Side-chain swaps in a minibinder designed against a UspA domain-containing protein

Target, a UspA domain-containing protein from Streptosporangiaceae (possibly a single domain of it): MNQPKIVVGINGSMASQAALRWAAAEGLLRDARVEAVYAWEWSGGLHAHYAPLSNRTSREDERQAALDVATQAVRELGEHHVTPVVVEGPPAQVLLRSTADADLLVLGAHEAESEPYPVINPVVSACLLRARCPVVVVLPGVTHGHPPAGVLAGSRA

Starting minibinder, 63 residues: RQYRVEELPEEAVEAFRRAGFTDEELRASQIYVNEIHGLIAVINRKGMFFYSLRTKRIYRVAQ

In silico complex, binder last:
């Protein structure tokens, strides 16, 4: 009836690519469909009252550019079961809405040598606090098949 | 709702202490717990941090 769904948030960073690789592997194990969600905001919508008569960058052009970025990230995996999806809107809002019908949300974090802790951005923080499904946070270098450092999915069972 | 440091699991308090947080800083912190995800959020003048009961690690939220 309903195939499981994994959503992974991507933004072009190395951290998001690590999360994407993890989510793709997990999707195969769960026989789940995987959506790689890239949130984008149209520049014209942010500047509509001040835009000159030049409209060289339309909403559809920017949507296509976002789709090209997401598609390339998925293509670099070499996997066929991951679908790139672009959604217009603030990243936290987009990802949180996707958790309503997702079984798992996967996001990235990074370790910087100048930082004593893994660093999560405000979008990841909002999702960890408010998501309606379990959240996995992937650190770079985590491979599927050993306990991931920084996995934050909780279970109270 | 906010928690007091005395309500936290000892492992979480010890993790923050090993990370260099003083007892006074922890007592002055805003503390929230998400039991569904097993997360403890600590907010103070050093920033915003999560301790995960699952990974046993502290994470810093970027500004």
């Amino acid at each position: 009836m309903n195939q499981p769904k994994i959503v992974v948030g991507i933004n072009g960073s190395m951290a998001s690519q690590a999360a994407l690789r993890w989510a793709a592997a997990e999707g195969l194990l769960r026989d789940a469909r995987v959506e790689a969600v890239y949130a984008w905001e149209w520049s014209g919508g942010l500047h509509a009252h001040y835009a000159p008569l030049s409209n060289r960058t339309s909403r559809e052009d920017e949507r296509q550019a976002a789709l090209d970025v997401a598609t390339q990230a998925v293509r670099e995996l070499g996997e066929h079961h991951v679908t790139p999806v672009v959604v217009e809107g603030p990243p936290a809002q987009v990802l949180l809405r996707s958790t309503a019908d997702a079984d798992l949300l996967v996001l990235g974090a990074h370790e910087a040598e100048s930082e004593p802790y893994p660093v999560i951005n405000p979008v990841v923080s909002a999702c960890l606090l408010r998501a309606r499904c379990p959240v996995v946070v992937v650190l770079p270098g985590v491979t599927h098949g050993h306990p991931p450092a920084g996995v934050l999915a909780g279970s109270r069972a | 709702r906010q928690y007091r440091v005395e309500e936290l699991p000892e492992e979480a308090v010890e993790a923050f202490r090993r990370a260099g947080f003083t007892d006074e800083e922890l007592r002055a912190s805003q503390i929230y717990v998400n039991e569904i995800h097993g997360l403890i959020a600590v907010i103070n003048r050093k920033g915003m941090f999560f301790y995960s009961l699952r990974t046993k690690r502290i994470y810093r939220v970027a500004q």

The target site comprises a loop running from Tyr117 to Asn121, a helix bearing Pro122, Ser125, Leu128 and Leu129, the following stretch from Ala131 to Val135, and a C-terminal loop from Val151 to Ser155. All structures and effects on binding described here are inferred by computation, and none is measured. Each trial applies one or more swaps to the incumbent, the best design up to that point. The first incumbent is the starting design, which the prediction cannot place reliably on the target.

(1) The swap p.Ile58Val, in strand 4 of the binder, is predicted to be neutral. It removes one carbon while keeping a β-branched, hydrophobic side chain. Neither version has a dependable position on the target, so contacts cannot be compared, and the starting design stays.

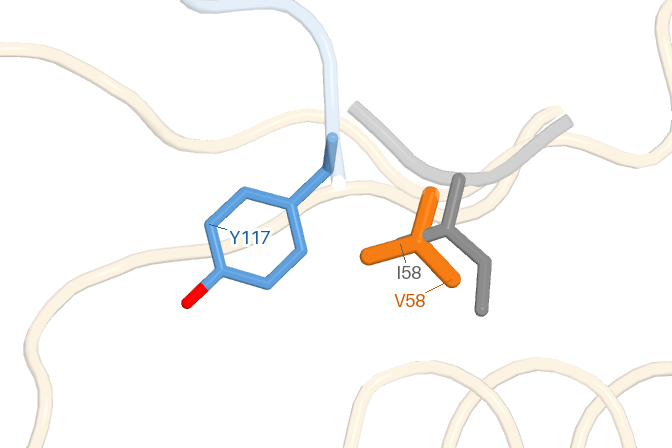
The p.Ile58Val swap, with the old side chain in gray, the new one in orange and target Tyr117 in blue. These views use one predicted model apiece and draw its polar contacts as dashes; only those that persist from model to model count as bonds in the text.

(2) With p.Phe49Ile, in strand 3, the design is predicted to bind worse. A flat aromatic ring gives way to a smaller, branched group, but the complex is uncertain before and after, so no contact explains the loss. Phe49 is retained.

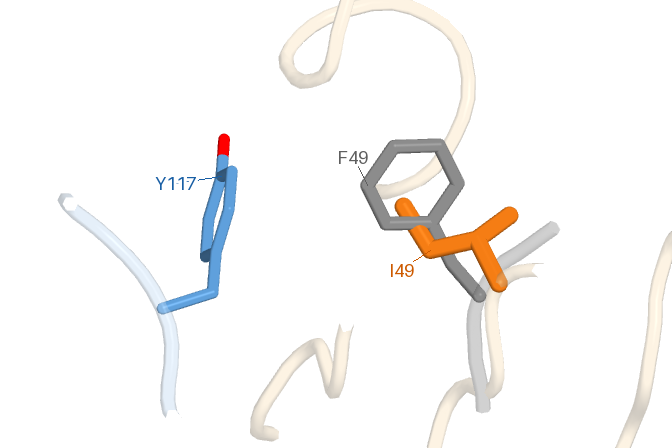
The p.Phe49Ile swap beside target Tyr117.

(3) The loop swap p.His37Tyr comes out level in the prediction. The larger phenol ring leaves the binder's placement as unresolved as the imidazole does, and the swap is not kept.

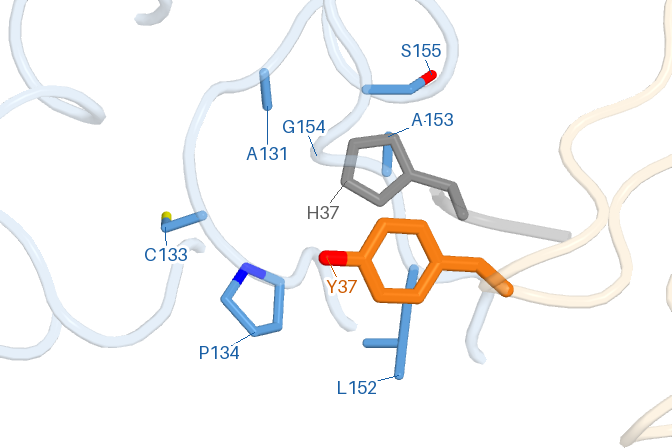
The p.His37Tyr swap with target residues including Ala131, Cys133, Pro134 and Leu152.

(4) In strand 4, p.Val61His is predicted to be deleterious. Histidine is more polar than valine and generally less suited to a strand. Either property could matter, but there is no reliable interface from which to judge, and Val61 stays.

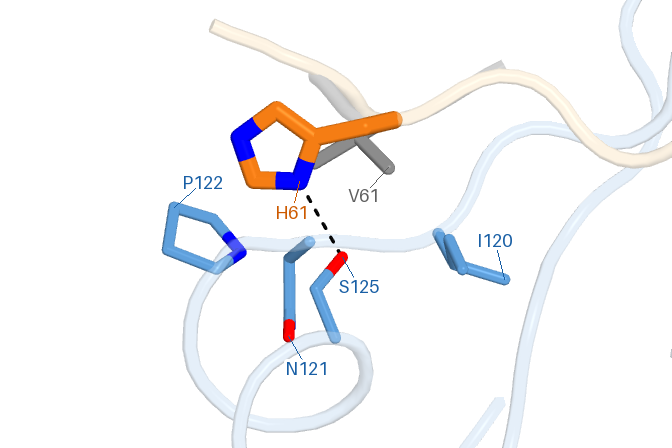
The p.Val61His swap with target Ile120, Asn121, Pro122 and Ser125.

(5) The design carrying p.Leu39Val, in strand 2, is expected to be a stronger binder and becomes the incumbent. It now takes up a defined position, with Val39 resting against Leu128 of the target helix. The shorter, β-branched side chain may support the strand or let the sheet sit closer to the helix, although the uncertain placement with leucine prevents a direct comparison.

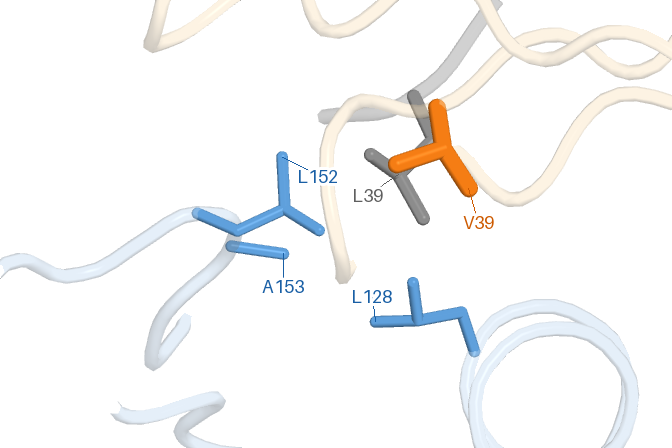
The p.Leu39Val swap with target Leu128, Leu152 and Ala153.

(6) The pair p.Asn34Ile/p.Phe50Ser, in strands 1 and 3, is predicted to destabilize the complex greatly and is discarded. In the incumbent, Asn34 hydrogen-bonds to the backbone of target Leu128 and Leu129, while Phe50 covers both leucines and Ser125. The variant no longer docks convincingly. Isoleucine has no amide for those bonds and serine offers little nonpolar surface, so either swap or both could be responsible.

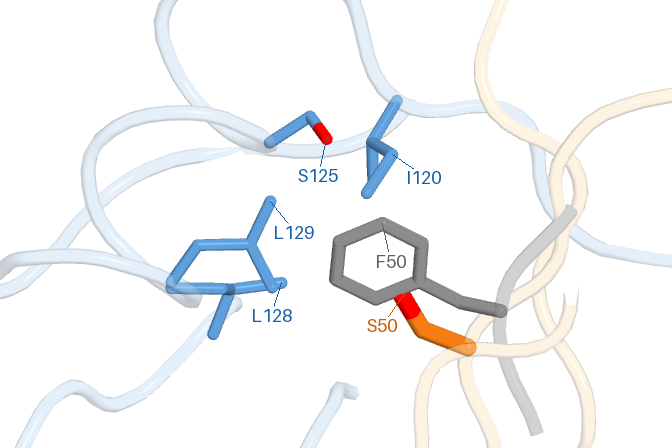
The p.Phe50Ser swap with target Ile120, Ser125, Leu128 and Leu129.

(7) In strand 2, p.Ala41Glu is predicted to be neutral. Glutamate meets target Leu129 as alanine does, presumably through its methylene groups. Binder Phe50 loses contact with that leucine, and binder Arg54 with target Val151, at no evident net cost. The incumbent keeps Ala41.

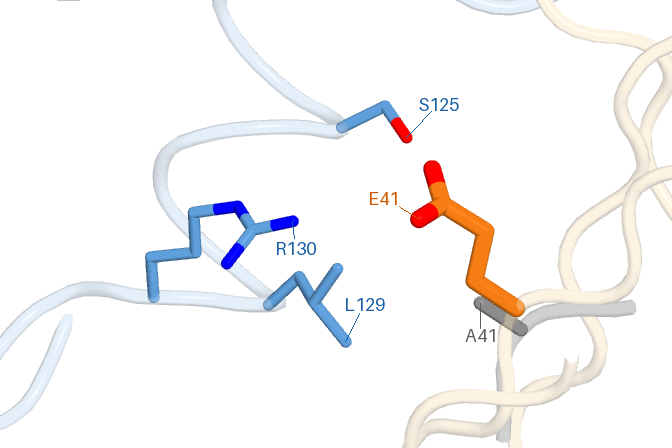
The p.Ala41Glu swap with target Ser125, Leu129 and Arg130.

(8) With p.Arg60Lys, in strand 4, the design is predicted to bind about as well as the incumbent, which stands. Both residues lie against target Tyr117 and form backbone-to-backbone hydrogen bonds with target Pro118 and Ile120. Those bonds do not involve the side chain, which probably explains why one long, basic residue can replace another.

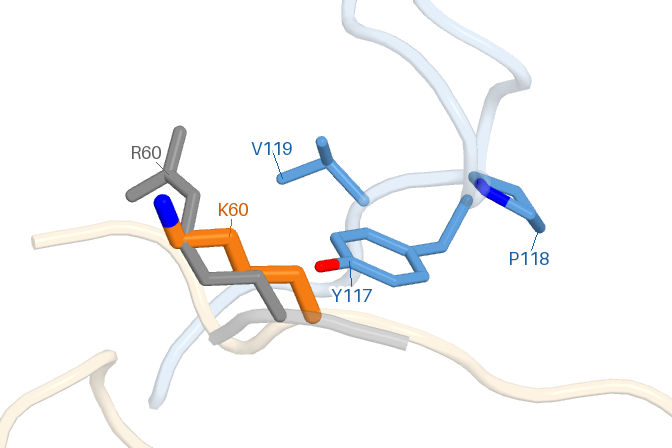
The p.Arg60Lys swap with target Tyr117, Pro118 and Val119.

(9) The loop swap p.His37Tyr, now on the Val39 background, comes out even in the prediction and is not adopted. His37 hydrogen-bonds to the target backbone at Leu128, Cys133 and Val135 and nestles against Leu128, Pro134 and Val135. Tyrosine instead bonds to the backbone of Arg132 and contacts Arg132, Cys133, Pro134 and Gly154, while binder Arg54 parts from target Ala153. The longer side chain appears to trade one set of interactions for another of similar worth.

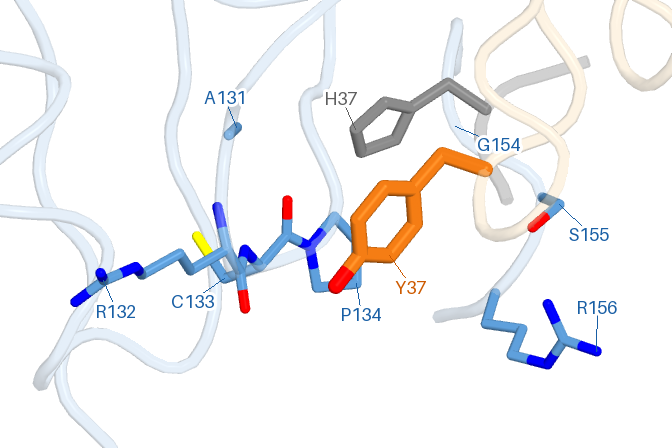
The p.His37Tyr swap with target residues including Arg132, Cys133, Pro134 and Gly154.

(10) The variant with p.Val61Tyr, in strand 4, is expected to be a much weaker binder. Val61 fits among target Ile120, Pro122 and Ser125, where the loop enters the helix, and with tyrosine the binding mode becomes uncertain. Given that histidine is also disfavored here in trial 4, the space may be too tight for an aromatic ring. Valine remains.

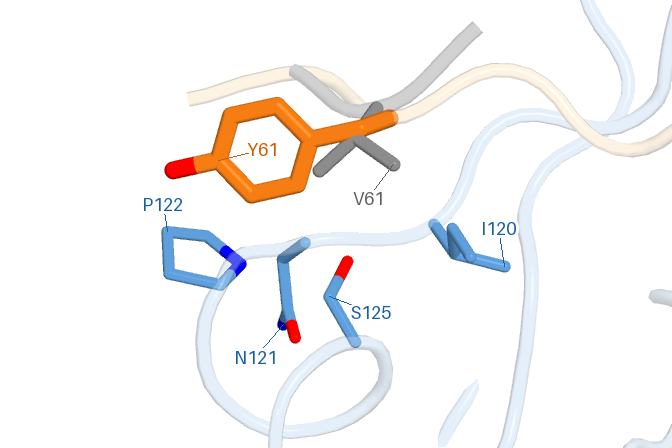
The p.Val61Tyr swap with target Ile120, Asn121, Pro122 and Ser125.

(11) The pair p.Lys46Arg/p.Phe50Leu comes out ahead in the prediction, and both swaps are carried forward. Binder position 46, in a loop, makes no persistent contact with the target as either residue. In strand 3, Leu50 keeps the contacts of phenylalanine with target Ser125 and Leu129 but gives up Leu128, and binder Arg60 gains a contact with target Val119. A smaller hydrophobic group may seat the sheet more comfortably, but the gain cannot be assigned to either swap alone.

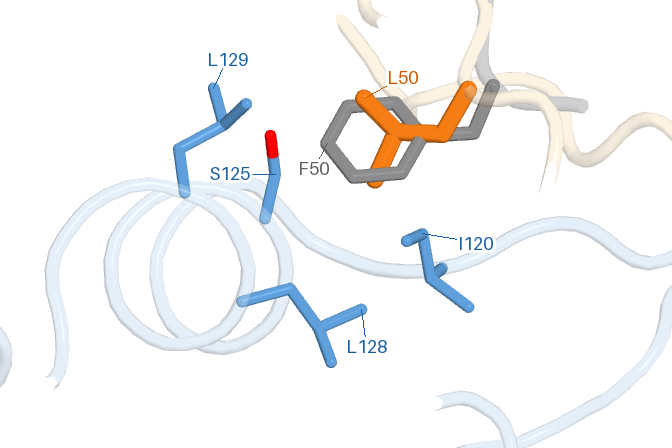
The p.Phe50Leu swap with target Ile120, Ser125, Leu128 and Leu129.

(12) In strand 4, p.Tyr59Trp is predicted to be strongly deleterious. Tyr59 bridges two target loops, touching Pro118 and Ile120 in one and Leu152 in the other. With tryptophan, no trustworthy arrangement of the complex emerges, suggesting that the broader indole does not fit between them. Tyr59 is kept.

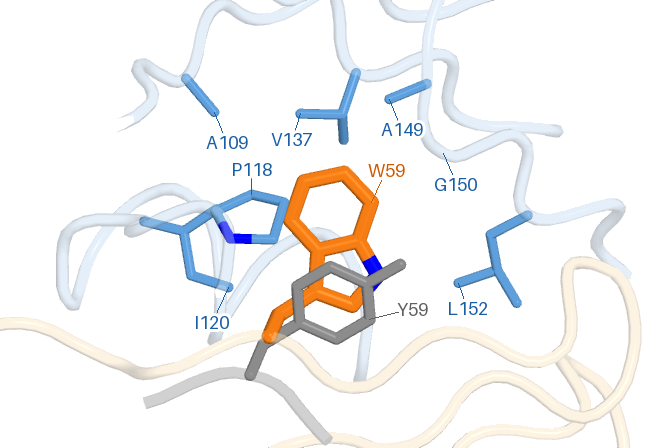
The p.Tyr59Trp swap with target residues including Pro118, Ile120, Val137 and Leu152.

(13) The loop swap p.His37Asn is predicted to stabilize the complex greatly and joins the incumbent. Beforehand, His37 hydrogen-bonds to the target backbone at Leu128 and Cys133. Asn37 keeps both bonds, adds one to the backbone of Val135 and stays against Pro134 and Val135, though it no longer rests on Ala131 or Ala153. Nearby, binder Asn34 gains a bond to the backbone of target Ala131, and binder Ile36 meets target Arg132 and Cys133, while binder Arg60 loses target Val119. The compact amide plausibly lets the whole loop settle closer to the target backbone than histidine or tyrosine allows.

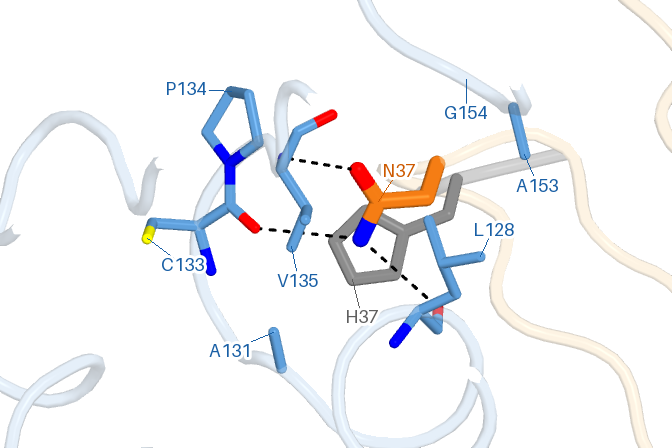
The p.His37Asn swap with target residues including Leu128, Cys133, Pro134 and Val135.

(14) With the loop swap p.Thr55Val, predicted binding is essentially unchanged. Thr55 touches target Leu152, whereas valine, similar in shape but lacking the hydroxyl, has no lasting partner on the target. That contact therefore seems to contribute little, and the incumbent stands.

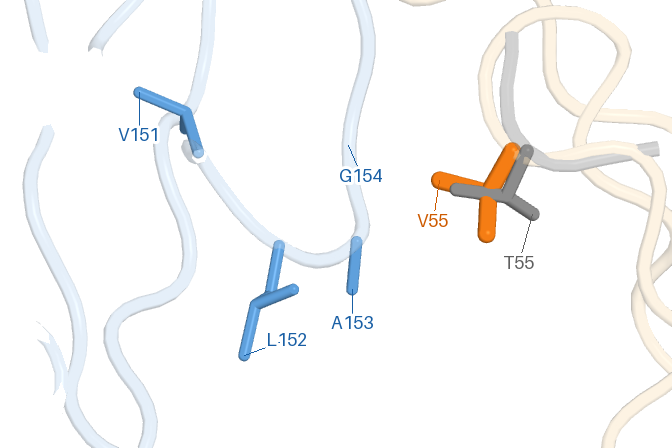
The p.Thr55Val swap with target Val151, Leu152, Ala153 and Gly154.

(15) In strand 2, p.Ala41Gly comes out level in the prediction and is not kept. Without the methyl group, the residue only grazes target Leu129, while binder Leu50 picks up a contact with target Leu128. Together with trial 7, this suggests that little depends on the side chain at position 41.

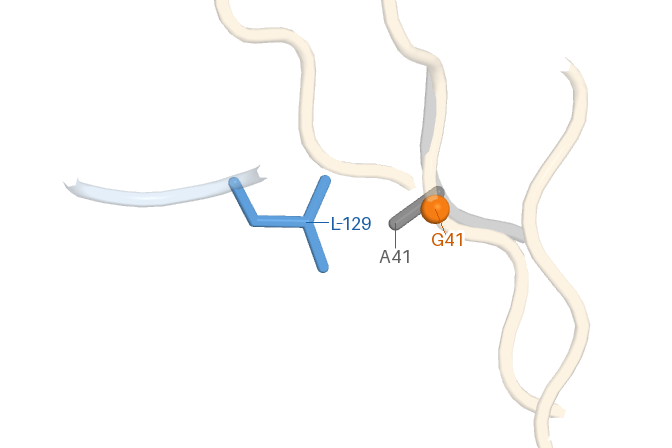
The p.Ala41Gly swap beside target Leu129.

(16) The loop swap p.Arg54Met is predicted to be neutral. Arg54 runs along target Ala153, Gly154 and Ser155 and hydrogen-bonds to the Gly154 backbone. Methionine loses that bond and lies against Leu152 and Ala153, where nonpolar contact may make up the difference. Arg54 remains.

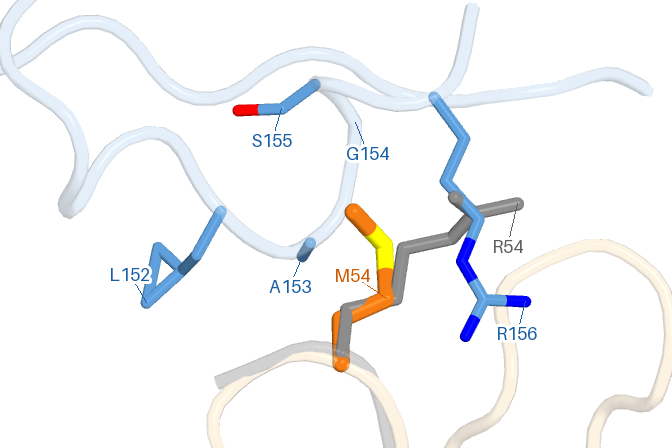
The p.Arg54Met swap with the target segment from Leu152 to Arg156.

(17) The design with p.Phe49Tyr, in strand 3, is expected to be neither a stronger nor a weaker binder. Either ring leans on target Tyr117, and a new hydrogen bond from the backbone of binder Ala19 to that tyrosine brings no clear advantage. The added hydroxyl appears to be tolerated, and the incumbent is unchanged.

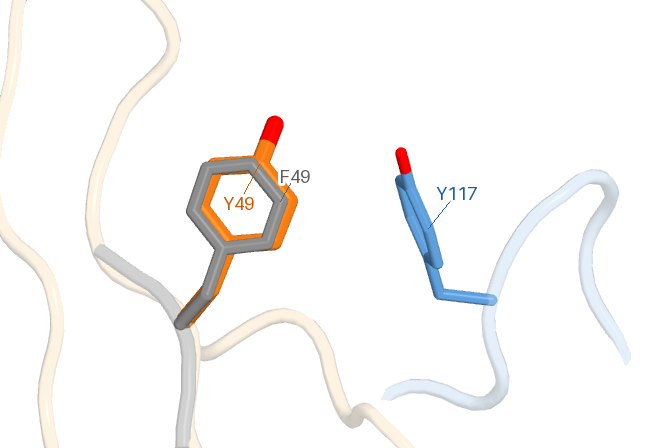
The p.Phe49Tyr swap beside target Tyr117.

The best design overall is that of trial 13, which carries p.His37Asn/p.Leu39Val/p.Lys46Arg/p.Phe50Leu. It is predicted to bind far better than the starting design, and its interface is modelled with confidence.

Final sequence: RQYRVEELPEEAVEAFRRAGFTDEELRASQIYVNEINGVIAVINRRGMFLYSLRTKRIYRVAQ

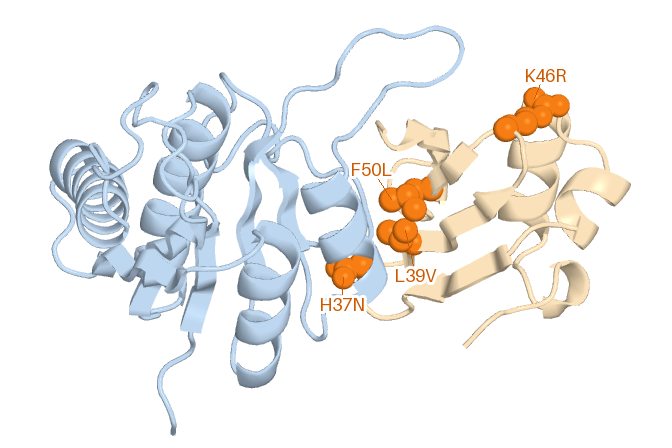
The final complex, with the target in pale blue, the binder in pale orange and the side chains that differ from the start as orange spheres.

The predictions favor a binder that satisfies this target's exposed backbone in two main places. At one, the main chain of binder Arg60 pairs with target Pro118 and Ile120, and that of binder Ala62 with Ile120. At the other, the small amides of binder Asn34 and Asn37 bond to the target backbone between Leu128 and Val135, with binder Ile36 alongside. Asparagine at position 37 gives the largest predicted gain, whereas the evidence for Asn34 rests on its contacts and a double swap.

Around these bonds, the predictions favor hydrophobic side chains of matched size: valine at binder positions 39 and 61 against the target helix, tyrosine at 59 between the target loops, and an aromatic ring at 49 beside target Tyr117. Leucine appears to suit position 50, where it contacts target Ile120 and Ser125 in the final model, although it is tested only together with Arg46. A salt bridge from binder Arg57 to target Glu111 is modelled but untested. Positions 41, 54, 55 and 60 accept the swaps tried without predicted benefit. The changes to avoid are aromatic rings at 61, tryptophan at 59 and the joint loss of the amide at 34 and the hydrophobic group at 50, along with isoleucine at 49, which is examined only in the poorly placed starting design.